The target was an HTH gntR-type domain-containing protein from Saccharobesus litoralis.

Target sequence: MTMNQVSSIKKQIAEFIRAEIIDGAILSGTRLNEQELADRFGVSKGPIRDVLAILRKEGLVINNGKRGSFVSMALDEDVKRMYEGFSQSIKSYAVKRLKEKANKTDYTLLENHVSKMKIYANSGQFCDFINTYIEFQKYYVYLAGGEDLVNIWSSISIKLMKEYHQQSTMTSDLQEPTQILAEIKQCLSHELIEVTQPLNSQIIRSKISDTKAKFPFNF

Starting binder: DDLREWARDLLREQLRIFAEAFRRAKSQERLRRLFRAFALLFRLLASLRGGGGVSQDEFFDSSDDDLSDDYREFRRVYNRQRRRFRRR

Predicted starting complex, target first:
Amino acid sequence: MTMNQVSSIKKQIAEFIRAEIIDGAILSGTRLNEQELADRFGVSKGPIRDVLAILRKEGLVINNGKRGSFVSMALDEDVKRMYEGFSQSIKSYAVKRLKEKANKTDYTLLENHVSKMKIYANSGQFCDFINTYIEFQKYYVYLAGGEDLVNIWSSISIKLMKEYHQQSTMTSDLQEPTQILAEIKQCLSHELIEVTQPLNSQIIRSKISDTKAKFPFNF
Amino acid sequence: DDLREWARDLLREQLRIFAEAFRRAKSQERLRRLFRAFALLFRLLASLRGGGGVSQDEFFDSSDDDLSDDYREFRRVYNRQRRRFRRR
């Protein structure tokens, strides 16, 4: 057994429980019993405690002292709107940096995530879909602000995914990821064109600014 | 560096938004929930500016004048509304 194998096991358990919480298979307010989870996944309690700590940082689990861990309750509407504002601010900052910093390798990796999401959505594999969606978001947030920004994003946006899915307002619609990919591809193509056509580059840059103003925002 | 400035600007915006929400709060329970929501946002954003583990008062007292002023107004409104609901 290696550290990579143990980390992979914890990651897989976290992904499964996270998907069950977001999907509602584990209801808000449910007590998460460490021994029952350890038995279910065939591991000791140690890995389970680590998984619960991850889910707690994401806002999906609360620690209620001696009473144990519980699936978090729905956000009050006022708090939800504040989370939405934060999430939008993170996305706006990240998209700005992504357009300035993304390269062809970044595009290929993001495109691979979208391709996987399409497969999982079409086959009804929600666990794989939601976790691939989360990794897609983490990638471009990481490009923008490193691990520190990813940690903030995780604390807010994963909880919002639970809220949206349970209110039937989250869809398997890939419109936003596909639009982000298209914007990156366009920026990469314009860079090549600008090298060969200096006069037209001024017009192209103006159109890019106009397109940026037309990005849809999630609320 | 750009991330730290973004965090500062967002903190200022949130202080003003929460102060207005405090003024509109209809109960002590809602006021308390709003204050706790800000405390979460503060912990997240303060860590980006090297403020992990410090109190709100310590963080904002050591901040620039504009940020400190917005925090003082935020606290003043919170305390006024808390006193208002205590009479009930």

All structures and binding effects described here were computed, and none has been tested in an experiment.

## Mutant 1: R33F

R33F sharply decreased predicted affinity. In the starting binder, R33 on the second helix lay against the target's D76 and formed a salt bridge with it. With phenylalanine there, the binder could not be placed reliably on the target, plausibly because an uncharged ring cannot pair with an aspartate as arginine does.

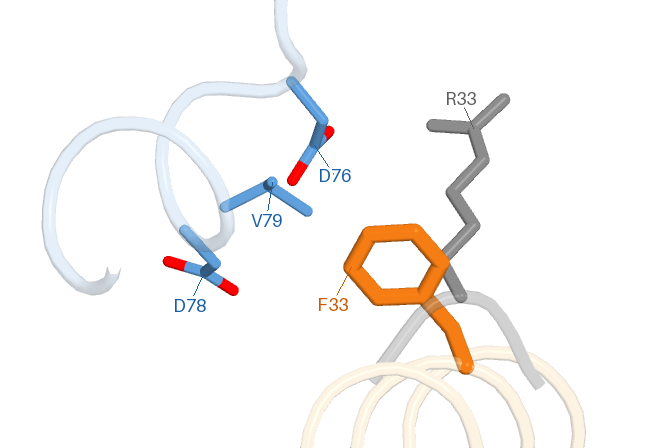
R33F, with the old side chain in gray, the new one in orange, and target residues D76, D78 and V79 in blue. Only one of the repeated predictions is pictured each time, with dashes for its possible hydrogen bonds; the description keeps to bonds found in a majority of the models.

## Mutant 2: L10I

Computed binding went up with L10I, which became the new parent. On the first helix, leucine had touched the target's F86 and S89. Isoleucine kept only F86, and the binder's Q14 lost its contact with that ring. These losses do not explain the gain, though isoleucine's shape may have fitted more comfortably.

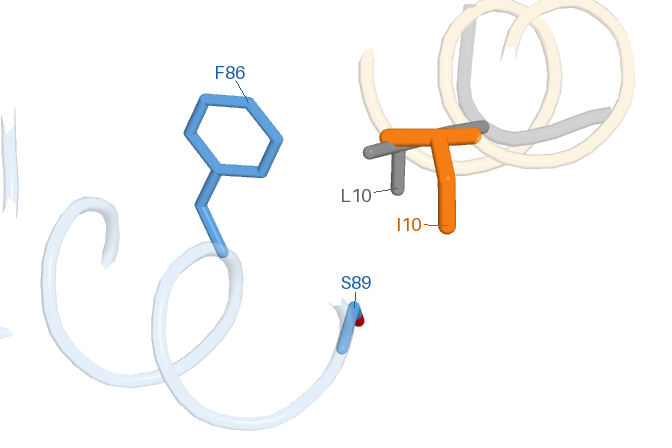
L10I beside target residues F86 and S89.

## Mutant 3: D2Y

D2Y was expected to reduce affinity greatly. D2, at the start of the first helix, had formed a salt bridge with the target's R97. Tyrosine removed the negative charge and added bulk, either of which could explain why no convincing complex emerged.

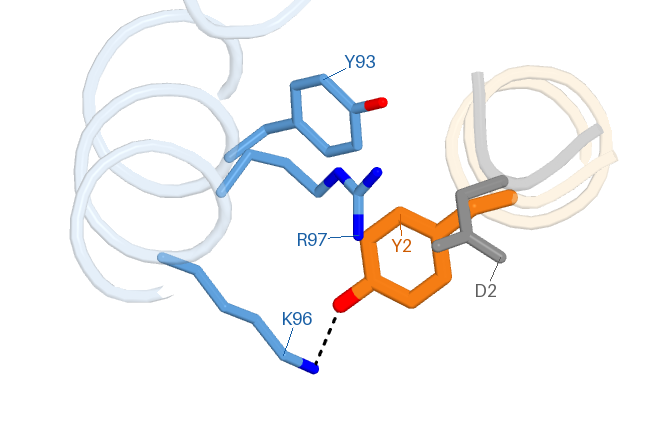
D2Y with the target's Y93, K96 and R97.

## Mutant 4: R30T

R30T brought a large increase in predicted affinity and was carried forward with L10I. This second-helix position gave up a salt bridge to the target's D78, and threonine rested against that residue instead. The binder's L34 also gained contact with D78, and its L41 with the target's I156. A shorter side chain may have let the helix settle closer, outweighing the lost charge pair.

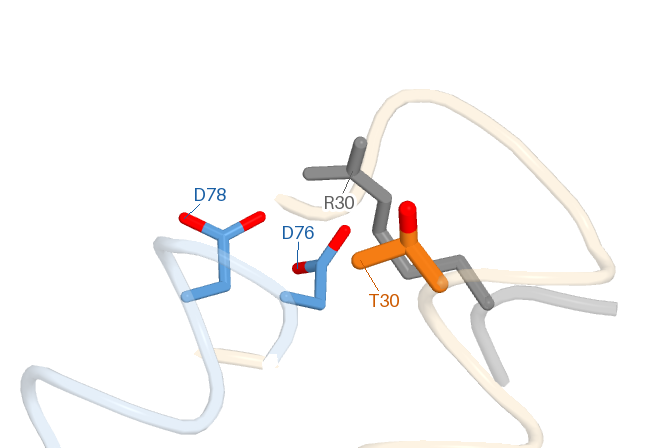
R30T near target residues D76 and D78.

## Mutant 5: L41V

Adding L41V increased predicted affinity, making L10I+R30T+L41V the parent. Valine, on the second helix, kept leucine's contact with the target's F86 but no longer reached I156. Meanwhile, the binder's Q14 returned to F86 and its A37 met the target's Y83. Trimming one hydrophobic side chain seems to have helped others reach the surface.

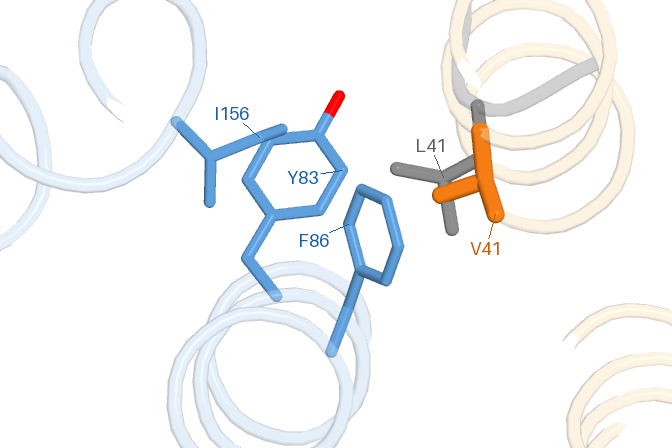
L41V among the target's Y83, F86 and I156.

## Mutant 6: L3K

With L3K, computed binding fell steeply. L3, early in the first helix, had nestled against the target's Y93 and G145, with a backbone hydrogen bond to Y93. The lysine mutant had no dependable binding position, suggesting that a charge was poorly tolerated where leucine had covered the aromatic ring.

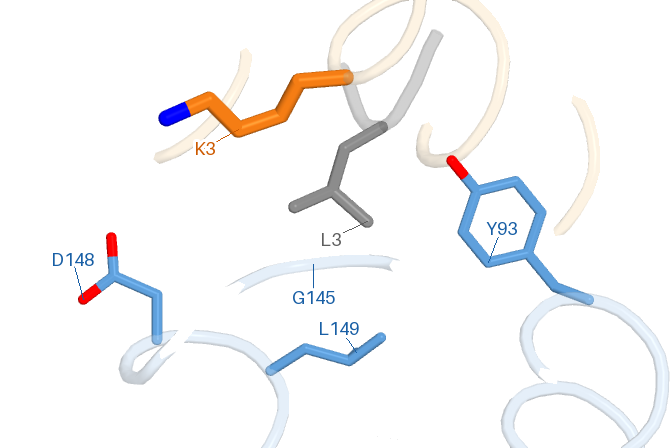
L3K with target residues Y93, G145, D148 and L149.

## Mutant 7: D2E

D2E left predicted affinity essentially unchanged, and the parent kept D2. Glutamate preserved both the packing and the salt bridge with the target's R97, although it also came near the target's negatively charged E100. Set beside the tyrosine result, this suggested that an acidic side chain mattered more than its exact length.

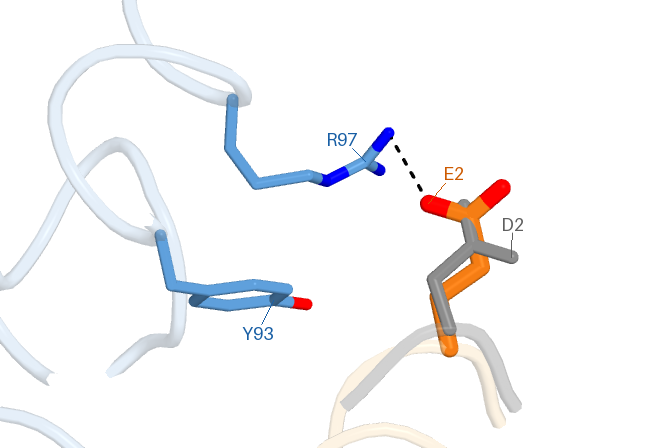
D2E beside the target's Y93 and R97.

## Mutant 8: A21G

Computed binding held steady with A21G, which was not adopted. The methyl group of A21, on the first helix, had rested on the target's M82, whereas glycine only grazed it. That small hydrophobic contact apparently contributed little.

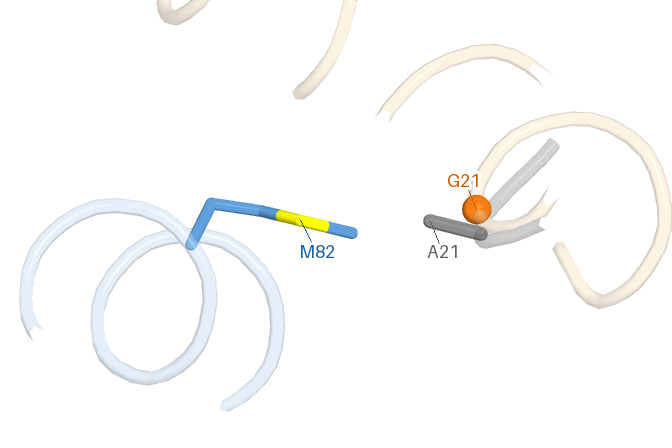
A21G next to target residue M82.

## Mutant 9: I10G

I10G made no appreciable difference to predicted affinity, so isoleucine stayed. Glycine lost the contact with the target's F86 and found no lasting replacement, while the binder's A37 parted from the target's Y83. Since the whole side chain was dispensable, the earlier gain from L10I may have come from relieving an awkward leucine fit.

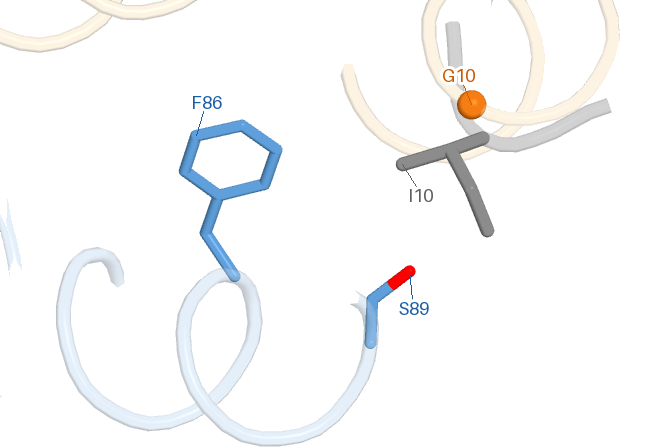
I10G with the target's F86 and S89.

## Mutant 10: I10H

Predicted affinity dropped sharply with I10H. Where isoleucine had leaned on the target's F86, histidine introduced a rigid, polar ring, and the binder's placement became uncertain. Position 10 appeared to tolerate an empty space much better than a side chain of unsuitable shape or polarity.

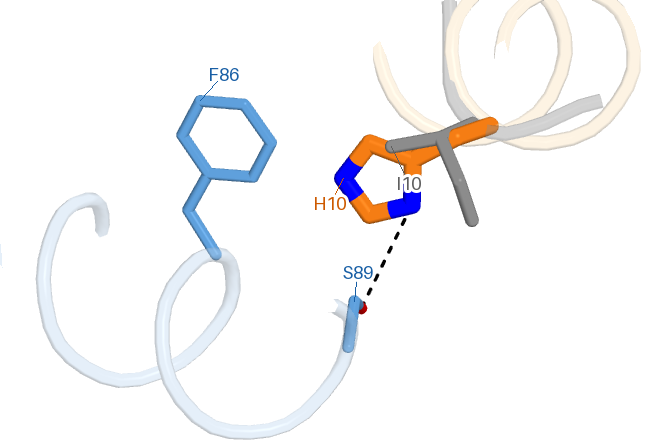
I10H near target residues F86 and S89.

## Mutant 11: L44K

L44K sent computed binding far down. From the second helix, L44 had spanned the target's I152, S155 and I156, but lysine retained only I152. The binder's Q14, T30 and A37 also lost their respective contacts with F86, D78 and Y83 on the target. A charge on this largely hydrophobic patch probably disturbed the seating of both helices.

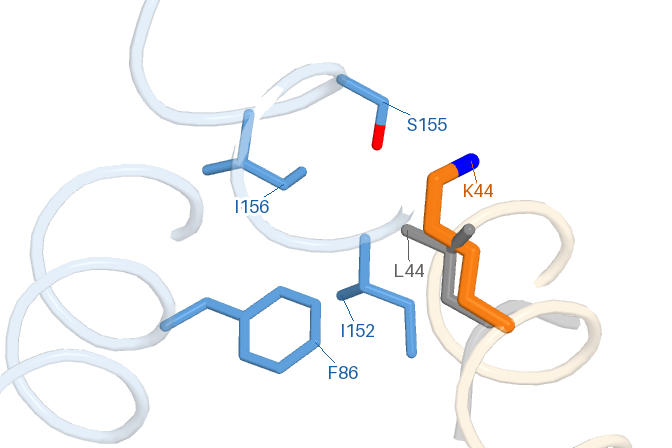
L44K among target residues F86, I152, S155 and I156.

## Mutant 12: L3E

A large decrease in predicted affinity followed L3E. Glutamate replaced the leucine lying against the target's Y93 and G145, and no trustworthy bound arrangement was found. With both charges now disfavored, the likely problem was the loss of a nonpolar side chain.

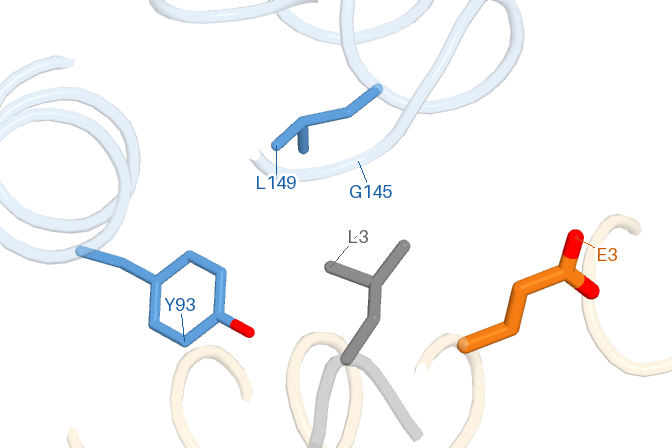
L3E beside the target's Y93, G145 and L149.

## Mutant 13: A21Q

A21Q was expected to reduce affinity severely. Alanine had sat against the target's M82, while glutamine merely brushed D78. The binder's V41 picked up M82, but its I17 lost that residue, and its Q14 and T30 separated from the target's F86 and D78. Given that glycine was tolerated, position 21 seemed to lack room for a longer, polar side chain.

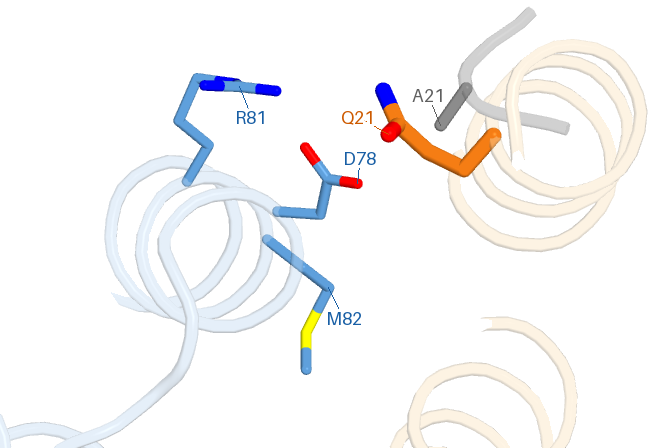
A21Q with target residues D78, R81 and M82.

## Mutant 14: R33K

Predicted affinity was about the same with R33K, and the parent retained arginine. Lysine reproduced both the close contact and the salt bridge with the target's D76. Together with the phenylalanine result, this pointed to positive charge as the useful feature at binder position 33.

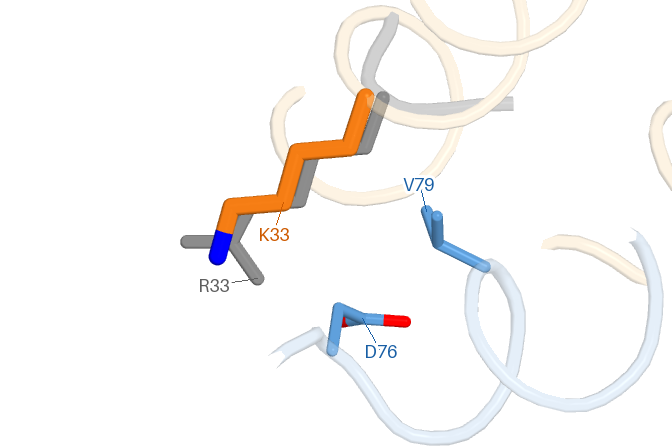
R33K near the target's D76 and V79.

## Mutant 15: L3W

Computed binding went down dramatically with L3W. Tryptophan is hydrophobic, like the leucine that had fitted against the target's Y93 and G145, yet it left the complex without a well-defined arrangement. Hydrophobicity alone was evidently insufficient, and the large ring system may have exceeded the available space.

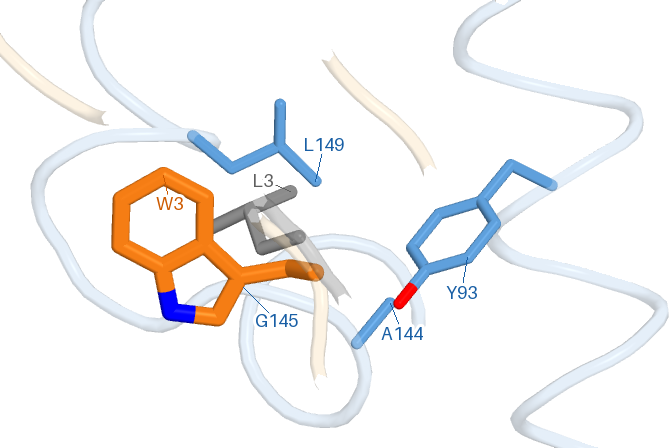
L3W among target residues Y93, A144, G145 and L149.

## Mutant 16: L44N

L44N greatly decreased predicted affinity. Asparagine touched the target's F86 and I152 and formed a hydrogen bond with S155, but gave up leucine's contact with I156. The binder's Q14 and A37 also came away from the target's F86 and Y83. As with lysine, a polar group seemed a poor substitute for hydrophobic coverage, even with a hydrogen bond in return.

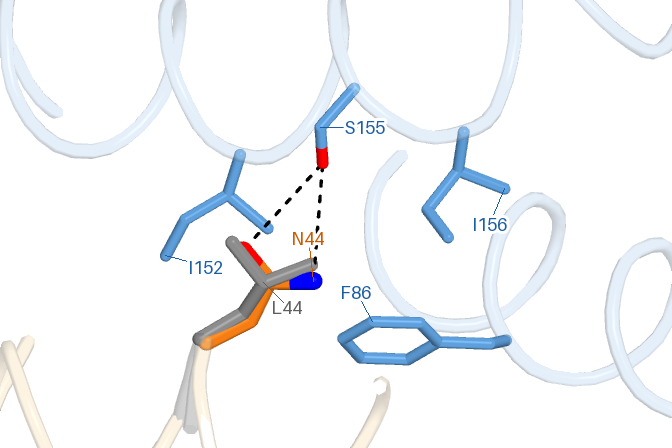
L44N with the target's F86, I152, S155 and I156.

## Mutant 17: Q14V

Q14V caused a steep fall in computed binding. Glutamine had reached from the first helix to the target's F86, whereas the shorter valine made no consistent contact. Binder residues A21, T30 and A37 lost contacts too, although V41 gained the target's M82. The binder's R24 also approached the target's R81, a potentially repulsive pairing. Glutamine's reach may have helped keep the interface aligned.

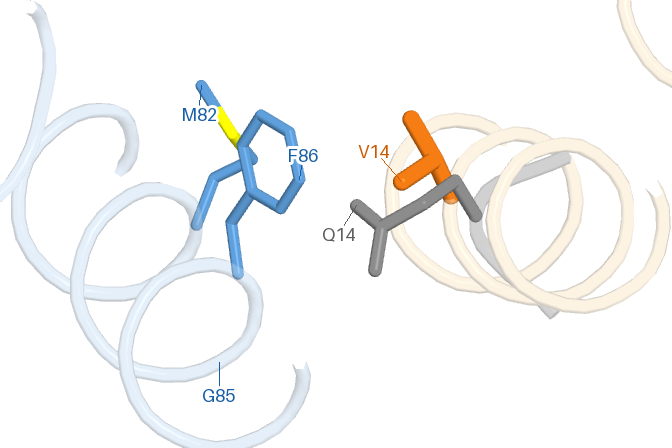
Q14V beside target residues M82, G85 and F86.

## Mutant 18: T30Y

T30Y decreased predicted affinity. Threonine had simply rested against the target's D78, while tyrosine touched D76 as well and hydrogen-bonded to the backbone and side chain of D78. The binder's W6 gained the target's F86, and its R24 formed a salt bridge with D78. However, binder residues Q14, A21 and L34 lost their respective contacts with F86, M82 and D78. As with arginine, a large side chain here seemed to win local polar interactions at the expense of packing elsewhere.

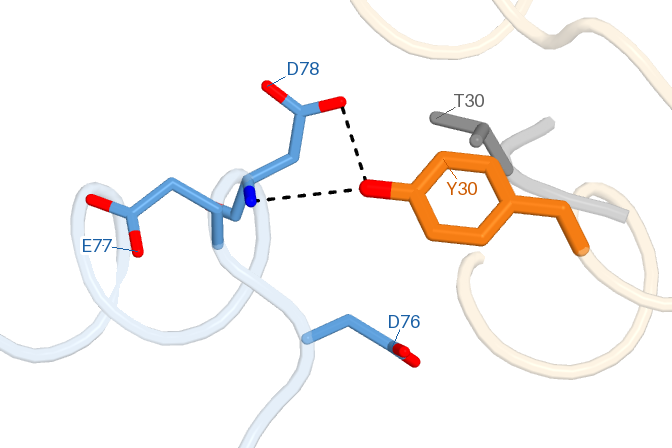
T30Y near the target's D76, E77 and D78.

## What this target wants from a binder

The best design overall was L10I+R30T+L41V, with a confidently modeled interface and predicted affinity far above that of the starting binder.

Final sequence: DDLREWARDILREQLRIFAEAFRRAKSQETLRRLFRAFALVFRLLASLRGGGGVSQDEFFDSSDDDLSDDYREFRRVYNRQRRRFRRR

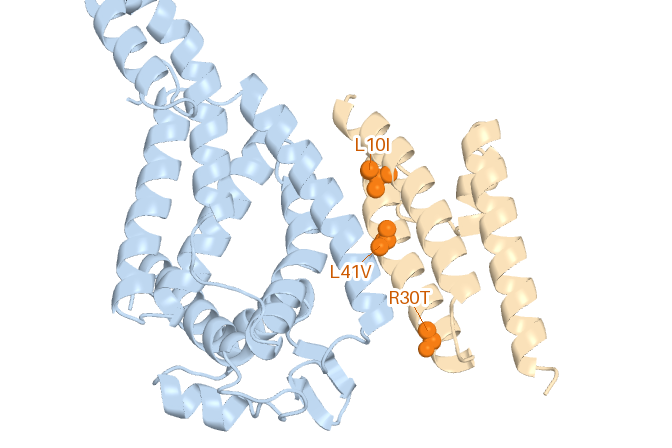
The final complex, with the target in pale blue, the binder in pale orange, and the side chains changed from the start as orange spheres.

The predictions favored a largely hydrophobic binder face flanked by charge pairs. Leucine was preferred at position 3, against the target's Y93 and G145, and at 44, against its I152, S155 and I156. An acidic residue at binder position 2 suited the target's R97, and a basic one at 33 suited D76. The binder's I10, Q14, V41 and L45 gathered around the target's F86, with glutamine preferred over valine at 14. Binder residues W6, I17, F18, L34, A37, L40, L45 and L48 made contacts but were never varied, so their individual importance remained unknown.

Compact side chains were favored in several places: threonine at 30, valine at 41, and alanine or glycine at 21. Position 10 accepted isoleucine or glycine. The predictions argued against charge or a bulky ring at 3, polar residues at 44, histidine at 10, long side chains at 21 and 30, and aromatic replacements for the charges at 2 and 33. An extra hydrogen bond or salt bridge appeared to be a poor trade when it cost packing elsewhere along the helices.